The binder covers a largely helical surface of Alba, an archaeal DNA/RNA-binding protein, along with the adjoining loops. At one side is a loop presenting isoleucine, lysine and proline. Next to it, the helices display methionines, valines and a phenylalanine, mixed with polar side chains and an arginine.

Target sequence: MEEENQPEKNQGNKEKNSEKDNVIFVGIKPFMNYVTGVVMQFQNKGQKEVIVSARGKFTSKAIDVVEVARRTFLKEENIKISNIDISSEQFENKEGKRIFVSTIEITLVKE

The binder is an antibody Fv, starting from: VH: QVQLVQSGAEVKKPGSSVKVSCKASGGTSDDYEFHWVRQAPGQGLEWIGRIYVEDGEINYNQKFKGRATITADKSTSTAYMELSSLRSEDTAVYYCARFDYMNEGVSIYWGQGTLVTVSS VL: QIQLTQSPSSLSASVGDRVTITCSASSSGVLLYWYQQKPGKAPKAWIYYATKLQSGVPSRFSGSGSGTDYTLTISSLQPEDFATYYCQQGQDPPYTFGGGTKVEIK

Predicted starting complex, target first:
């Protein structure tokens, strides 16, 4: 199986893609940094809704981030998953080919 | 298990630079970073900066920004910290530390320390 | 930037005592680490993610905390536990340390 190009834009552009104040883009950084990033959105920034987003090989990591955040740091906060959006994005790889990458967006709400 | 071996002690004059190395041996994680921390005599630990090796991202304590340069050579498993424009208050033991990440865990290893003495 | 305030800065205790050291963070939900350091030696990783013991750390040590307040507890102090203990946050750079707590023999 040919190795899929990771969203290279995410490697250098994660900070740019945080234009929405309540989105956590899960990528290559250490797992627990994303977990506590979600926590800080709810506890420090007072968000009522947080979106956890990922592409390609990071989609399963995003699921784990959500579940660890909910069962550990946010156990007492009654956080619910209100939506899970699974989709595709098209981009051009290093060789000029158009490829598709699976995406997930998990919406967490504080009730 | 990771072992970190740092370069030897150095005596430097004010205004010069020092480059400390930290060579890692062992380890099975590809998800790791190196931190640099110093400890002046009789004082606590002071964070200098870190490099996350997987993506090359570097962060510096602003106190050292402009004077500290952190690099890593993945092929030799070696991290480096260079501190320029040295002053007497830079006299300290300089430590490297390596954080090896796994899902919900982390293993943290420290080098033996490198004494840097800045005196005229 | 996240500040960590350790207390006490030092304490004197006898073998067998229960010892509690605190670390207060200026932000909630941080990744908190504890280190043990003996004189003339490098620090050793002791507790990670506030509550998890590093391999080889005796079970008389425990970490707890939530929100902004974190503790390291030694249930029955042993001679080898006399050291300085530091907390560190790994959430946002700069990855600051607390000022340290020196545990001395009484």
């Amino acid at each position: 199986m040919e190795e899929e190009n990771q969203p290279e834009k995410n490697q250098g552009n994660k900070e740019k893609n945080s234009e929405k104040d309540n989105v956590i883009f899960v990528g290559i950084k250490p797992f627990m940094n994303y977990v506590t990033g979600v926590v800080m959105q709810f506890q420090n920034k007072g968000q009522k809704e947080v979106i956890v987003s990922a592409r390609g090989k990071f989609t399963s990591k995003a699921i784990d981030v959500v579940e660890v955040a909910r069962r550990t740091f946010l156990k007492e906060e009654n956080i619910k998953i209100s939506n899970i959006d699974i989709s595709s994005e098209q981009f051009e790889n290093k060789e000029g080919k158009r490829i598709f990458v699976s995406t997930i967006e998990i919406t967490l709400v504080k009730e | 298990q990771v072992q970190l071996v740092q370069s030897g002690a150095e005596v430097k004059k004010p205004g010069s630079s020092v480059k400390v190395s930290c060579k890692a041996s062992g380890g099975t994680s590809d998800d790791y970073e190196f931190h640099w921390v110093r400890q002046a005599p009789g004082q606590g630990l002071e964070w200098i900066g870190r490099i996350y090796v997987e993506d090359g991202e570097i962060n510096y304590n602003q106190k050292f920004k402009g004077r500290a340069t952190i690099t890593a050579d993945k092929s030799t498993s070696t991290a480096y910290m260079e501190l320029s424009s040295l002053r007497s208050e830079d006299t300290a033991v300089y430590y490297c530390a390596r954080f090896d990440y796994m899902n919900e865990g982390v293993s943290i290893y420290w080098g033996q320390g490198t004494l840097v003495t800045v005196s005229s | 930037q996240i500040q960590l305030t350790q207390s006490p800065s030092s304490l004197s205790a006898s073998v067998g005592d229960r010892v509690t050291i605190t670390c207060s963070a200026s932000s909630s939900g941080v990744l908190l680490y504890w280190y043990q350091q003996k004189p003339g030696k490098a620090p050793k990783a002791w507790i990670y993610y506030a509550t998890k013991l590093q391999s080889g750390v005796p079970s008389r040590f425990s970490g707890s905390g939530s929100g902004t307040d974190y503790t390291l507890t030694i249930s029955s102090l042993q001679p080898e536990d006399f050291a300085t203990y530091y907390c560190q946050q790994g959430q946002d750079p700069p990855y600051t340390f607390g000022g340290g707590t020196k545990v001395e023999i009484k």

All effects on binding described here, and the structures behind them, are computed predictions rather than laboratory measurements. Numbering is sequential along each chain, with no antibody scheme, and binder residues are marked heavy or light.

In the starting model, heavy Y52, E54, D55 and E57 of CDR-H2 meet the target's I28–P30 loop. In CDR-H3, heavy Y101 rests on target P30, heavy N103 on target F31, and heavy E104 reaches target V68 and R71. Light S28, L31, Y49 and Q91 follow the target from M32 to N44. Each trial is built on, and compared with, the best design so far, called the parent.

## Trial 1: heavy E54G and N103V

Combining heavy E54G with heavy N103V is expected to reduce affinity sharply. In the parent, heavy E54 lies against target I28 and heavy N103 against target F31. The variant cannot be placed reliably, so its contacts are unknown. Glycine removes a side chain and loosens the backbone, while valine adds branching close to it, but either substitution could be responsible.

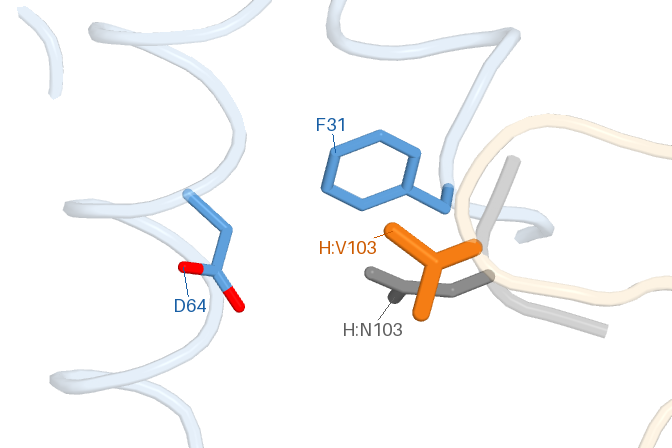
Heavy N103V near target F31 and D64, with the old side chain in gray, the new one in orange and target residues in blue. These views use one predicted model apiece and draw its polar contacts as dashes; some don't hold up in repeat predictions, and the text doesn't count them.

## Trial 2: heavy E104M

With heavy E104M, the modelled interaction gets much weaker. The glutamate does two jobs, lying against target V68 and forming a salt bridge with target R71. Methionine has similar reach but no charge, and the variant has no dependable binding geometry. Losing the charge pair is a likely explanation.

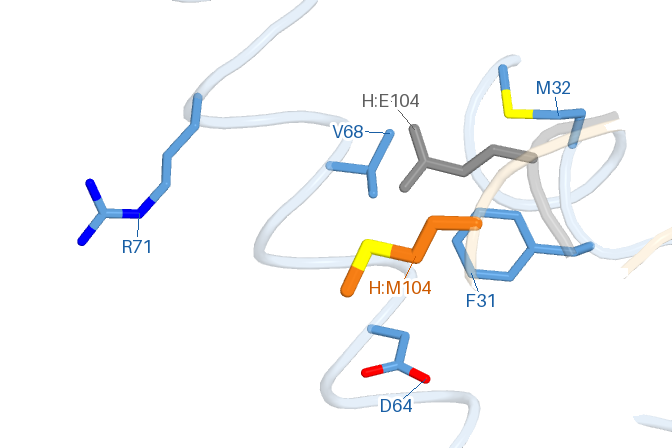
Heavy E104M among target F31, M32, D64, V68 and R71.

## Trial 3: heavy Y52H and light L31V

The variant carrying heavy Y52H and light L31V is predicted to bind far more weakly. Heavy Y52 covers target I28, K29 and P30 and hydrogen bonds to the I28 backbone, while light L31 sits on target M32, N33 and T36. Both replacements are smaller and may leave gaps, but there is no trustworthy complex to inspect and their effects cannot be separated.

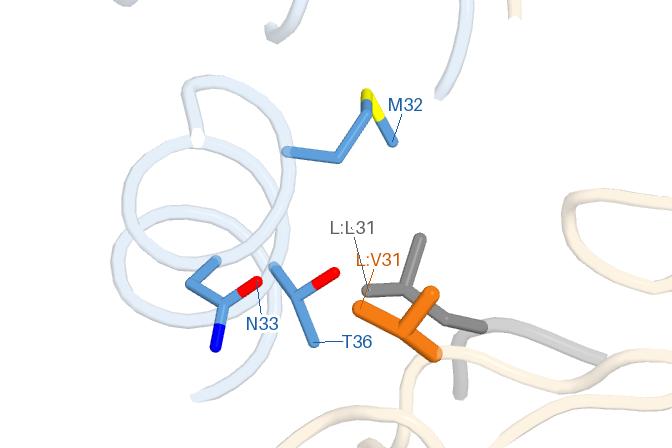
Light L31V beside target M32, N33 and T36.

## Trial 4: heavy Y52L

Heavy Y52L alone is expected to reduce affinity. Leucine is hydrophobic, but it lacks both the hydroxyl that bonds to the target I28 backbone and the flat ring that spans target I28 to P30. The variant's placement is uncertain, and this trial does not tell us which feature matters more.

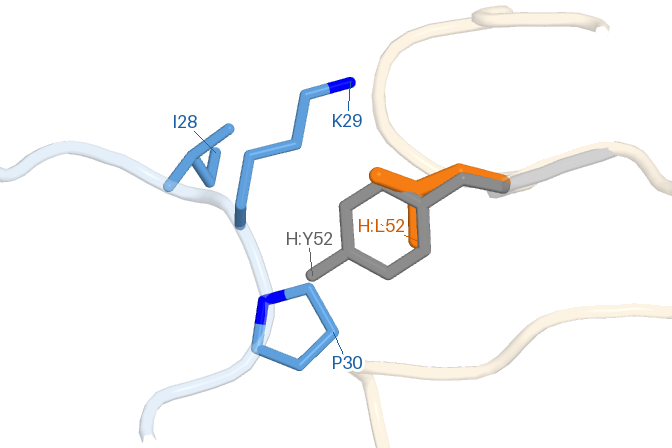
Heavy Y52L with target I28, K29 and P30, the variant overlaid on the parent's pose.

## Trial 5: light S28Y

Light S28Y makes the modelled interaction much weaker. The serine hydrogen bonds to target Q43 and, through its backbone, to target N44. No convincing arrangement emerges for the tyrosine variant. A bulky ring may prevent the close approach that these polar contacts require.

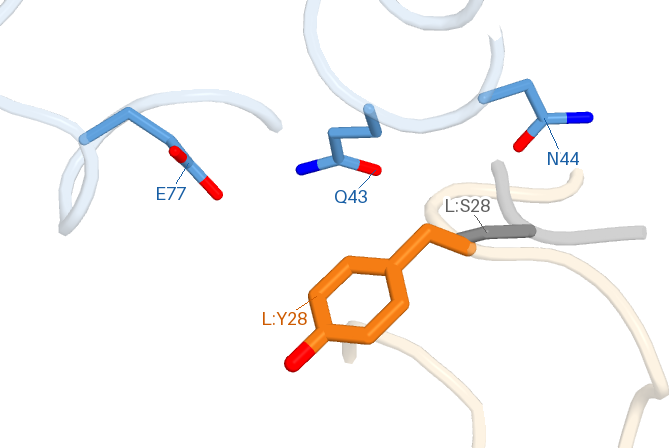
Light S28Y near target Q43, N44 and E77.

## Trial 6: heavy E54P

With heavy E54P, the Fv is predicted to bind more tightly. Proline rests on target I28 just as glutamate does, so the contacts alone do not explain the gain. The glutamate has no salt bridge to lose, and proline may preserve the nonpolar contact while stiffening CDR-H2. This variant becomes the parent.

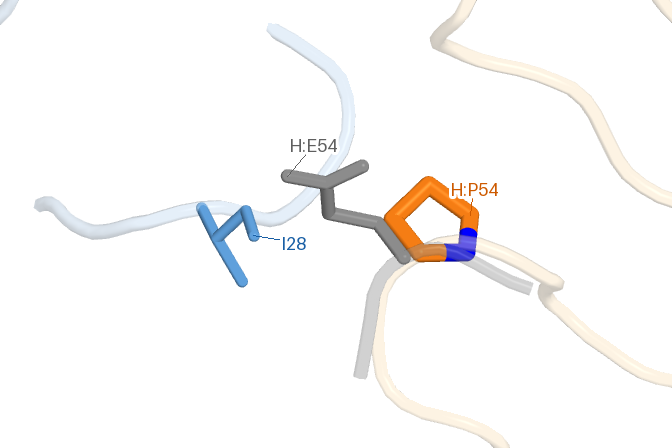
Heavy E54P next to target I28.

## Trial 7: heavy Y52F and light V30I

Together, heavy Y52F and light V30I are expected to enhance affinity. In this parent, heavy Y52 contacts target K29 and P30 and hydrogen bonds to the I28 backbone. Phenylalanine gives up that bond and lies against all three residues. Light V30 has no consistent target contact, whereas isoleucine just grazes target T36.

Neither substitution can take sole credit, but the hydroxyl appears dispensable, which points to the missing ring as the problem in trial 4. Both are carried forward.

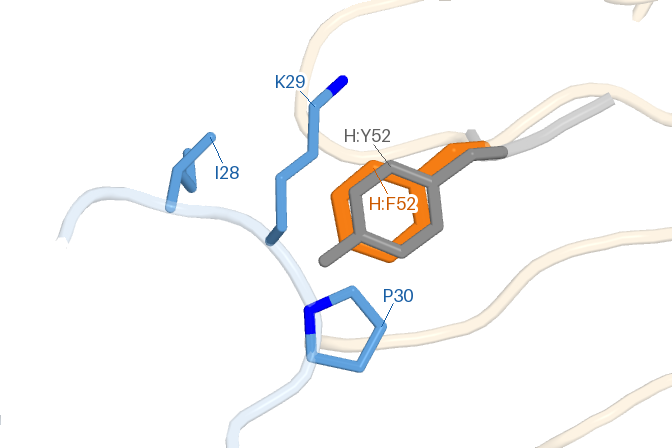
Heavy Y52F against target I28, K29 and P30.

## Trial 8: light L31Y

The light L31Y variant is predicted to bind much more weakly. Leucine fits against the target helix at M32, N33 and T36, and with tyrosine the Fv has no well-defined position. This spot may be unable to accommodate a long, rigid ring with a polar tip.

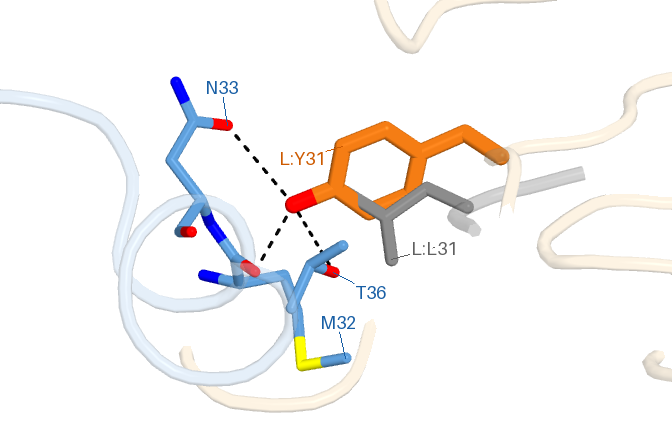
Light L31Y alongside target M32, N33 and T36.

## Trial 9: heavy E104A and light S28Q

The modelled interaction gets weaker when heavy E104A is paired with light S28Q. Heavy E104 touches target M32 and V68 and pairs with R71. Alanine touches target F31 and M32, with no salt bridge. Heavy N103 also leaves target F31, and heavy R50 ends up near the like charge of target K29.

Light Q28 keeps the backbone hydrogen bond to target N44 but loses the serine's other bond there, instead lying against target Q43 and bonding to its backbone. The missing salt bridge is a plausible cause given trial 2, although it is not isolated here.

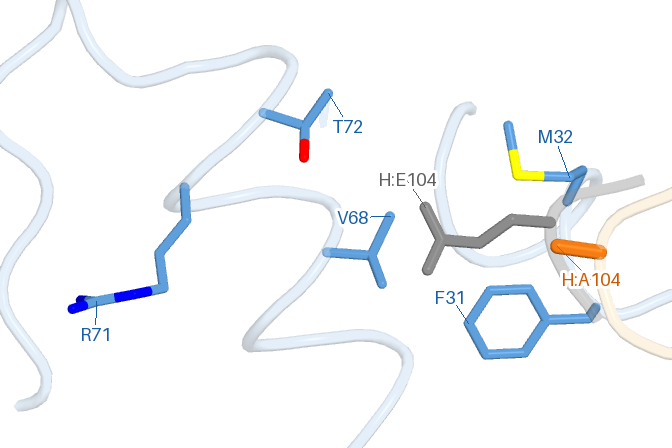
Heavy E104A with target F31, M32, V68, R71 and T72.

## Trial 10: heavy E104D and light G29S

Heavy E104D plus light G29S is expected to reduce affinity. Aspartate retains the salt bridge to target R71 but loses contact with target M32 and V68. Light G29 skims target T36, V39, M40 and Q43, whereas serine makes no lasting contact.

The Fv shifts, bringing light I30 onto target V39, M40 and F73. Meanwhile heavy F52 leaves target I28, heavy N103 leaves target F31, and light S28 loses its backbone bond to target N44. Keeping the charge pair is apparently not enough in this combination.

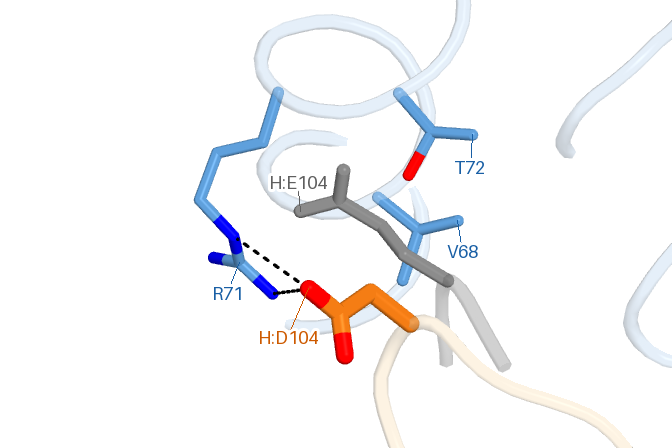
Heavy E104D near target V68, R71 and T72, with the parent overlaid on the variant's pose.

## Trial 11: heavy Y101L

After heavy Y101L, the design is predicted to bind more weakly. Leucine still meets target P30, but heavy E104 loses contact with target M32, and light L31 with target N33. Aromatic rings stack well on proline, so tyrosine may offer a better fit that also steadies the wider interface.

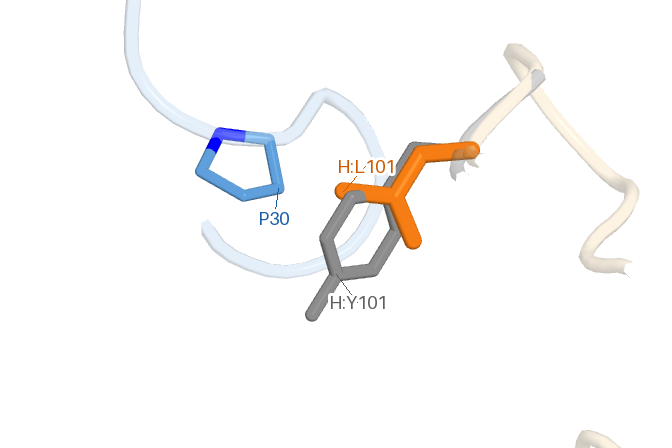
Heavy Y101L beside target P30.

## Trial 12: heavy F52M and D55Y

Introducing heavy F52M and heavy D55Y is expected to reduce affinity greatly. In the parent, heavy F52 covers target I28 to P30, and heavy D55 touches target I28 and forms a salt bridge with K29. The variant docks differently, with heavy M52 on target F25 and heavy Y55 on target F25 and R55. Removing the original ring and a charge together probably undoes recognition of the loop.

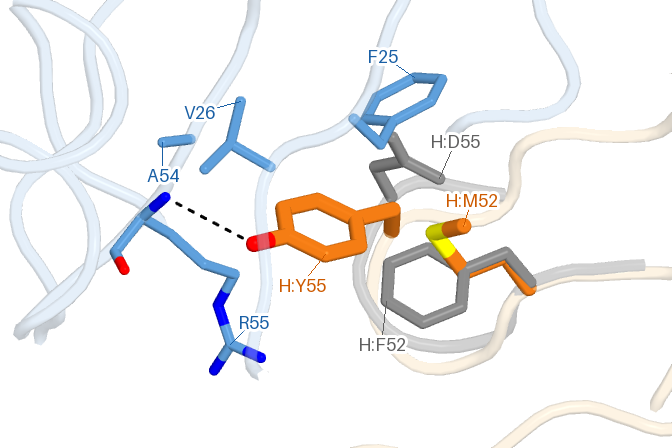
Heavy D55Y and F52M with target F25, V26, A54 and R55, the parent overlaid on the variant's pose.

## Trial 13: light G29I

With light G29I, the modelled interaction gets stronger. The isoleucine itself only brushes target M40, where glycine skims target T36, V39, M40 and Q43. The new contacts come from its neighbour, light I30, which settles onto target T36, V39 and F73.

Replacing a flexible glycine may favor a CDR-L1 shape that presents this neighbour better. That seems to outweigh losing the light S28 backbone bond to target N44 and the contacts of heavy E104 with target M32 and light L31 with target N33. The substitution joins the parent.

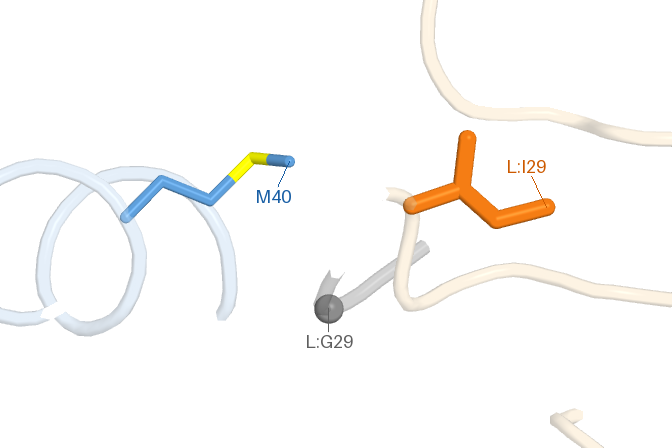
Light G29I near target M40, with the previous parent overlaid on the variant's pose.

## Trial 14: heavy F52L

Heavy F52L gives a weaker modelled interaction. Leucine keeps target K29 and P30 but no longer reaches I28, and the salt bridge between heavy D55 and target K29 disappears. As in trial 4, a six-membered aromatic ring seems to suit this loop better than a branched aliphatic side chain.

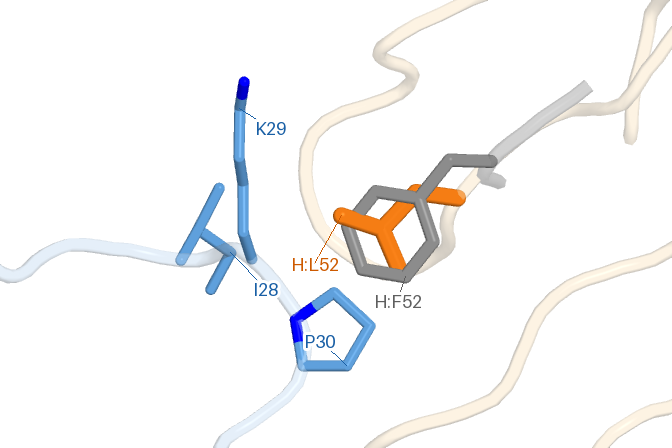
Heavy F52L facing target I28, K29 and P30.

## Trial 15: heavy E104D

On its own, heavy E104D is expected to reduce affinity by a large margin. Glutamate contacts target V68 and pairs with R71, while aspartate, one methylene shorter, scarcely reaches the arginine. The Fv moves and light Y49 picks up target F73, but heavy F52 loses target I28, heavy N103 loses target F31, and light Q91 no longer hydrogen bonds to target T36. Read with trial 2, this suggests that the position needs both length and charge.

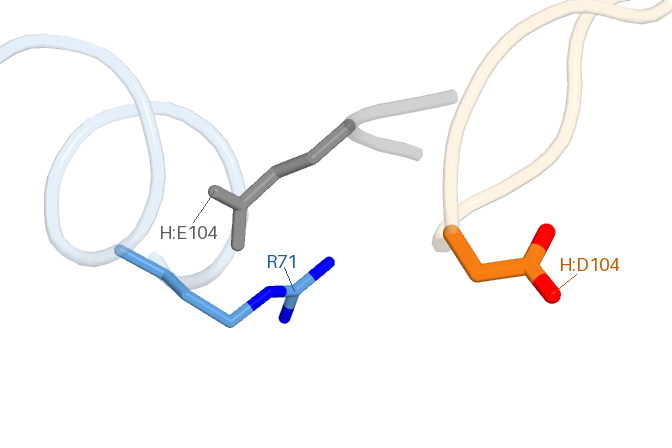
Heavy E104D and target R71, with the parent overlaid on the variant's pose.

## Trial 16: light L31F

With light L31F, the Fv is predicted to bind far more weakly. Leucine contacts only target T36 in this parent, and phenylalanine extends that to target M32 and N33, yet heavy F52 loses target I28. The contacts explain little of so large a drop. As with tyrosine in trial 8, the ring may keep the Fv from seating well, so touching more residues need not mean a better fit.

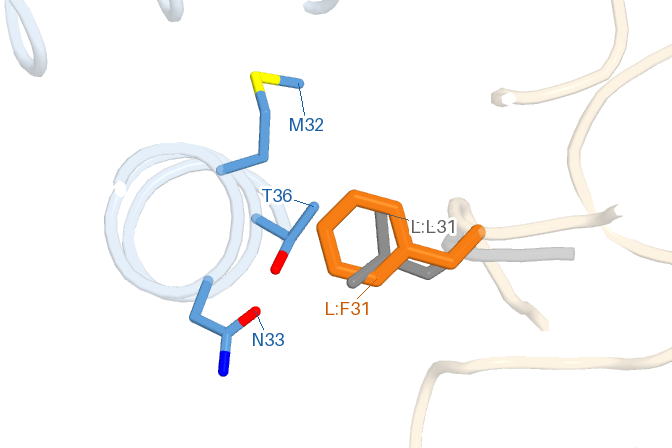
Light L31F against target M32, N33 and T36.

## The resulting design

The best design overall is that of trial 13, carrying heavy Y52F and E54P with light G29I and V30I. It is predicted to bind much more tightly than the start, and its interface is modelled with confidence.

Final sequence: VH: QVQLVQSGAEVKKPGSSVKVSCKASGGTSDDYEFHWVRQAPGQGLEWIGRIFVPDGEINYNQKFKGRATITADKSTSTAYMELSSLRSEDTAVYYCARFDYMNEGVSIYWGQGTLVTVSS VL: QIQLTQSPSSLSASVGDRVTITCSASSSIILLYWYQQKPGKAPKAWIYYATKLQSGVPSRFSGSGSGTDYTLTISSLQPEDFATYYCQQGQDPPYTFGGGTKVEIK

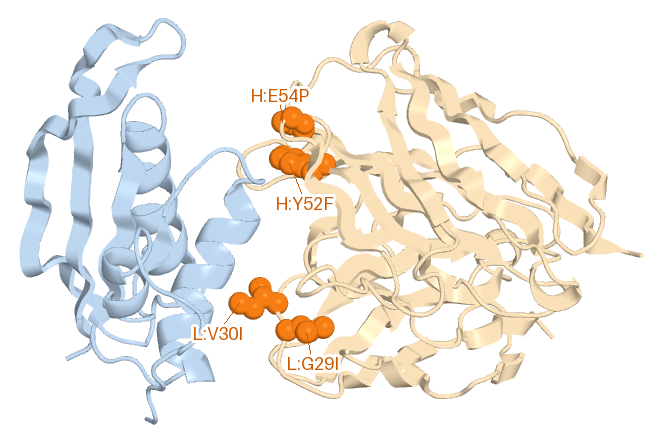
The whole final complex, with the target in pale blue, the binder in pale orange and side chains that differ from the start as orange spheres.

## What this target wants

At the target's I28–P30 loop, the predictions favor aromatic rings, namely phenylalanine at heavy 52 and tyrosine at heavy 101, along with proline at heavy 54. Heavy D55 and E57 supply acidic partners for target K29, though neither is varied alone. At heavy 104 they favor glutamate, which is long enough to lie on target V68 while pairing with R71.

On the light chain, they favor isoleucines at 29 and 30, with the latter covering target T36, V39, M40 and F73. Light 28 does best as a small polar serine near target N44, and light 31 as leucine against target T36. Light Y49 on target M32 and light Q91, hydrogen bonded to target T36, complete the modelled interface but are untested.

The changes to avoid, by these predictions, are leucine in place of either of those heavy-chain rings, a shorter or uncharged residue at heavy 104, and aromatic bulk at light 28 or 31.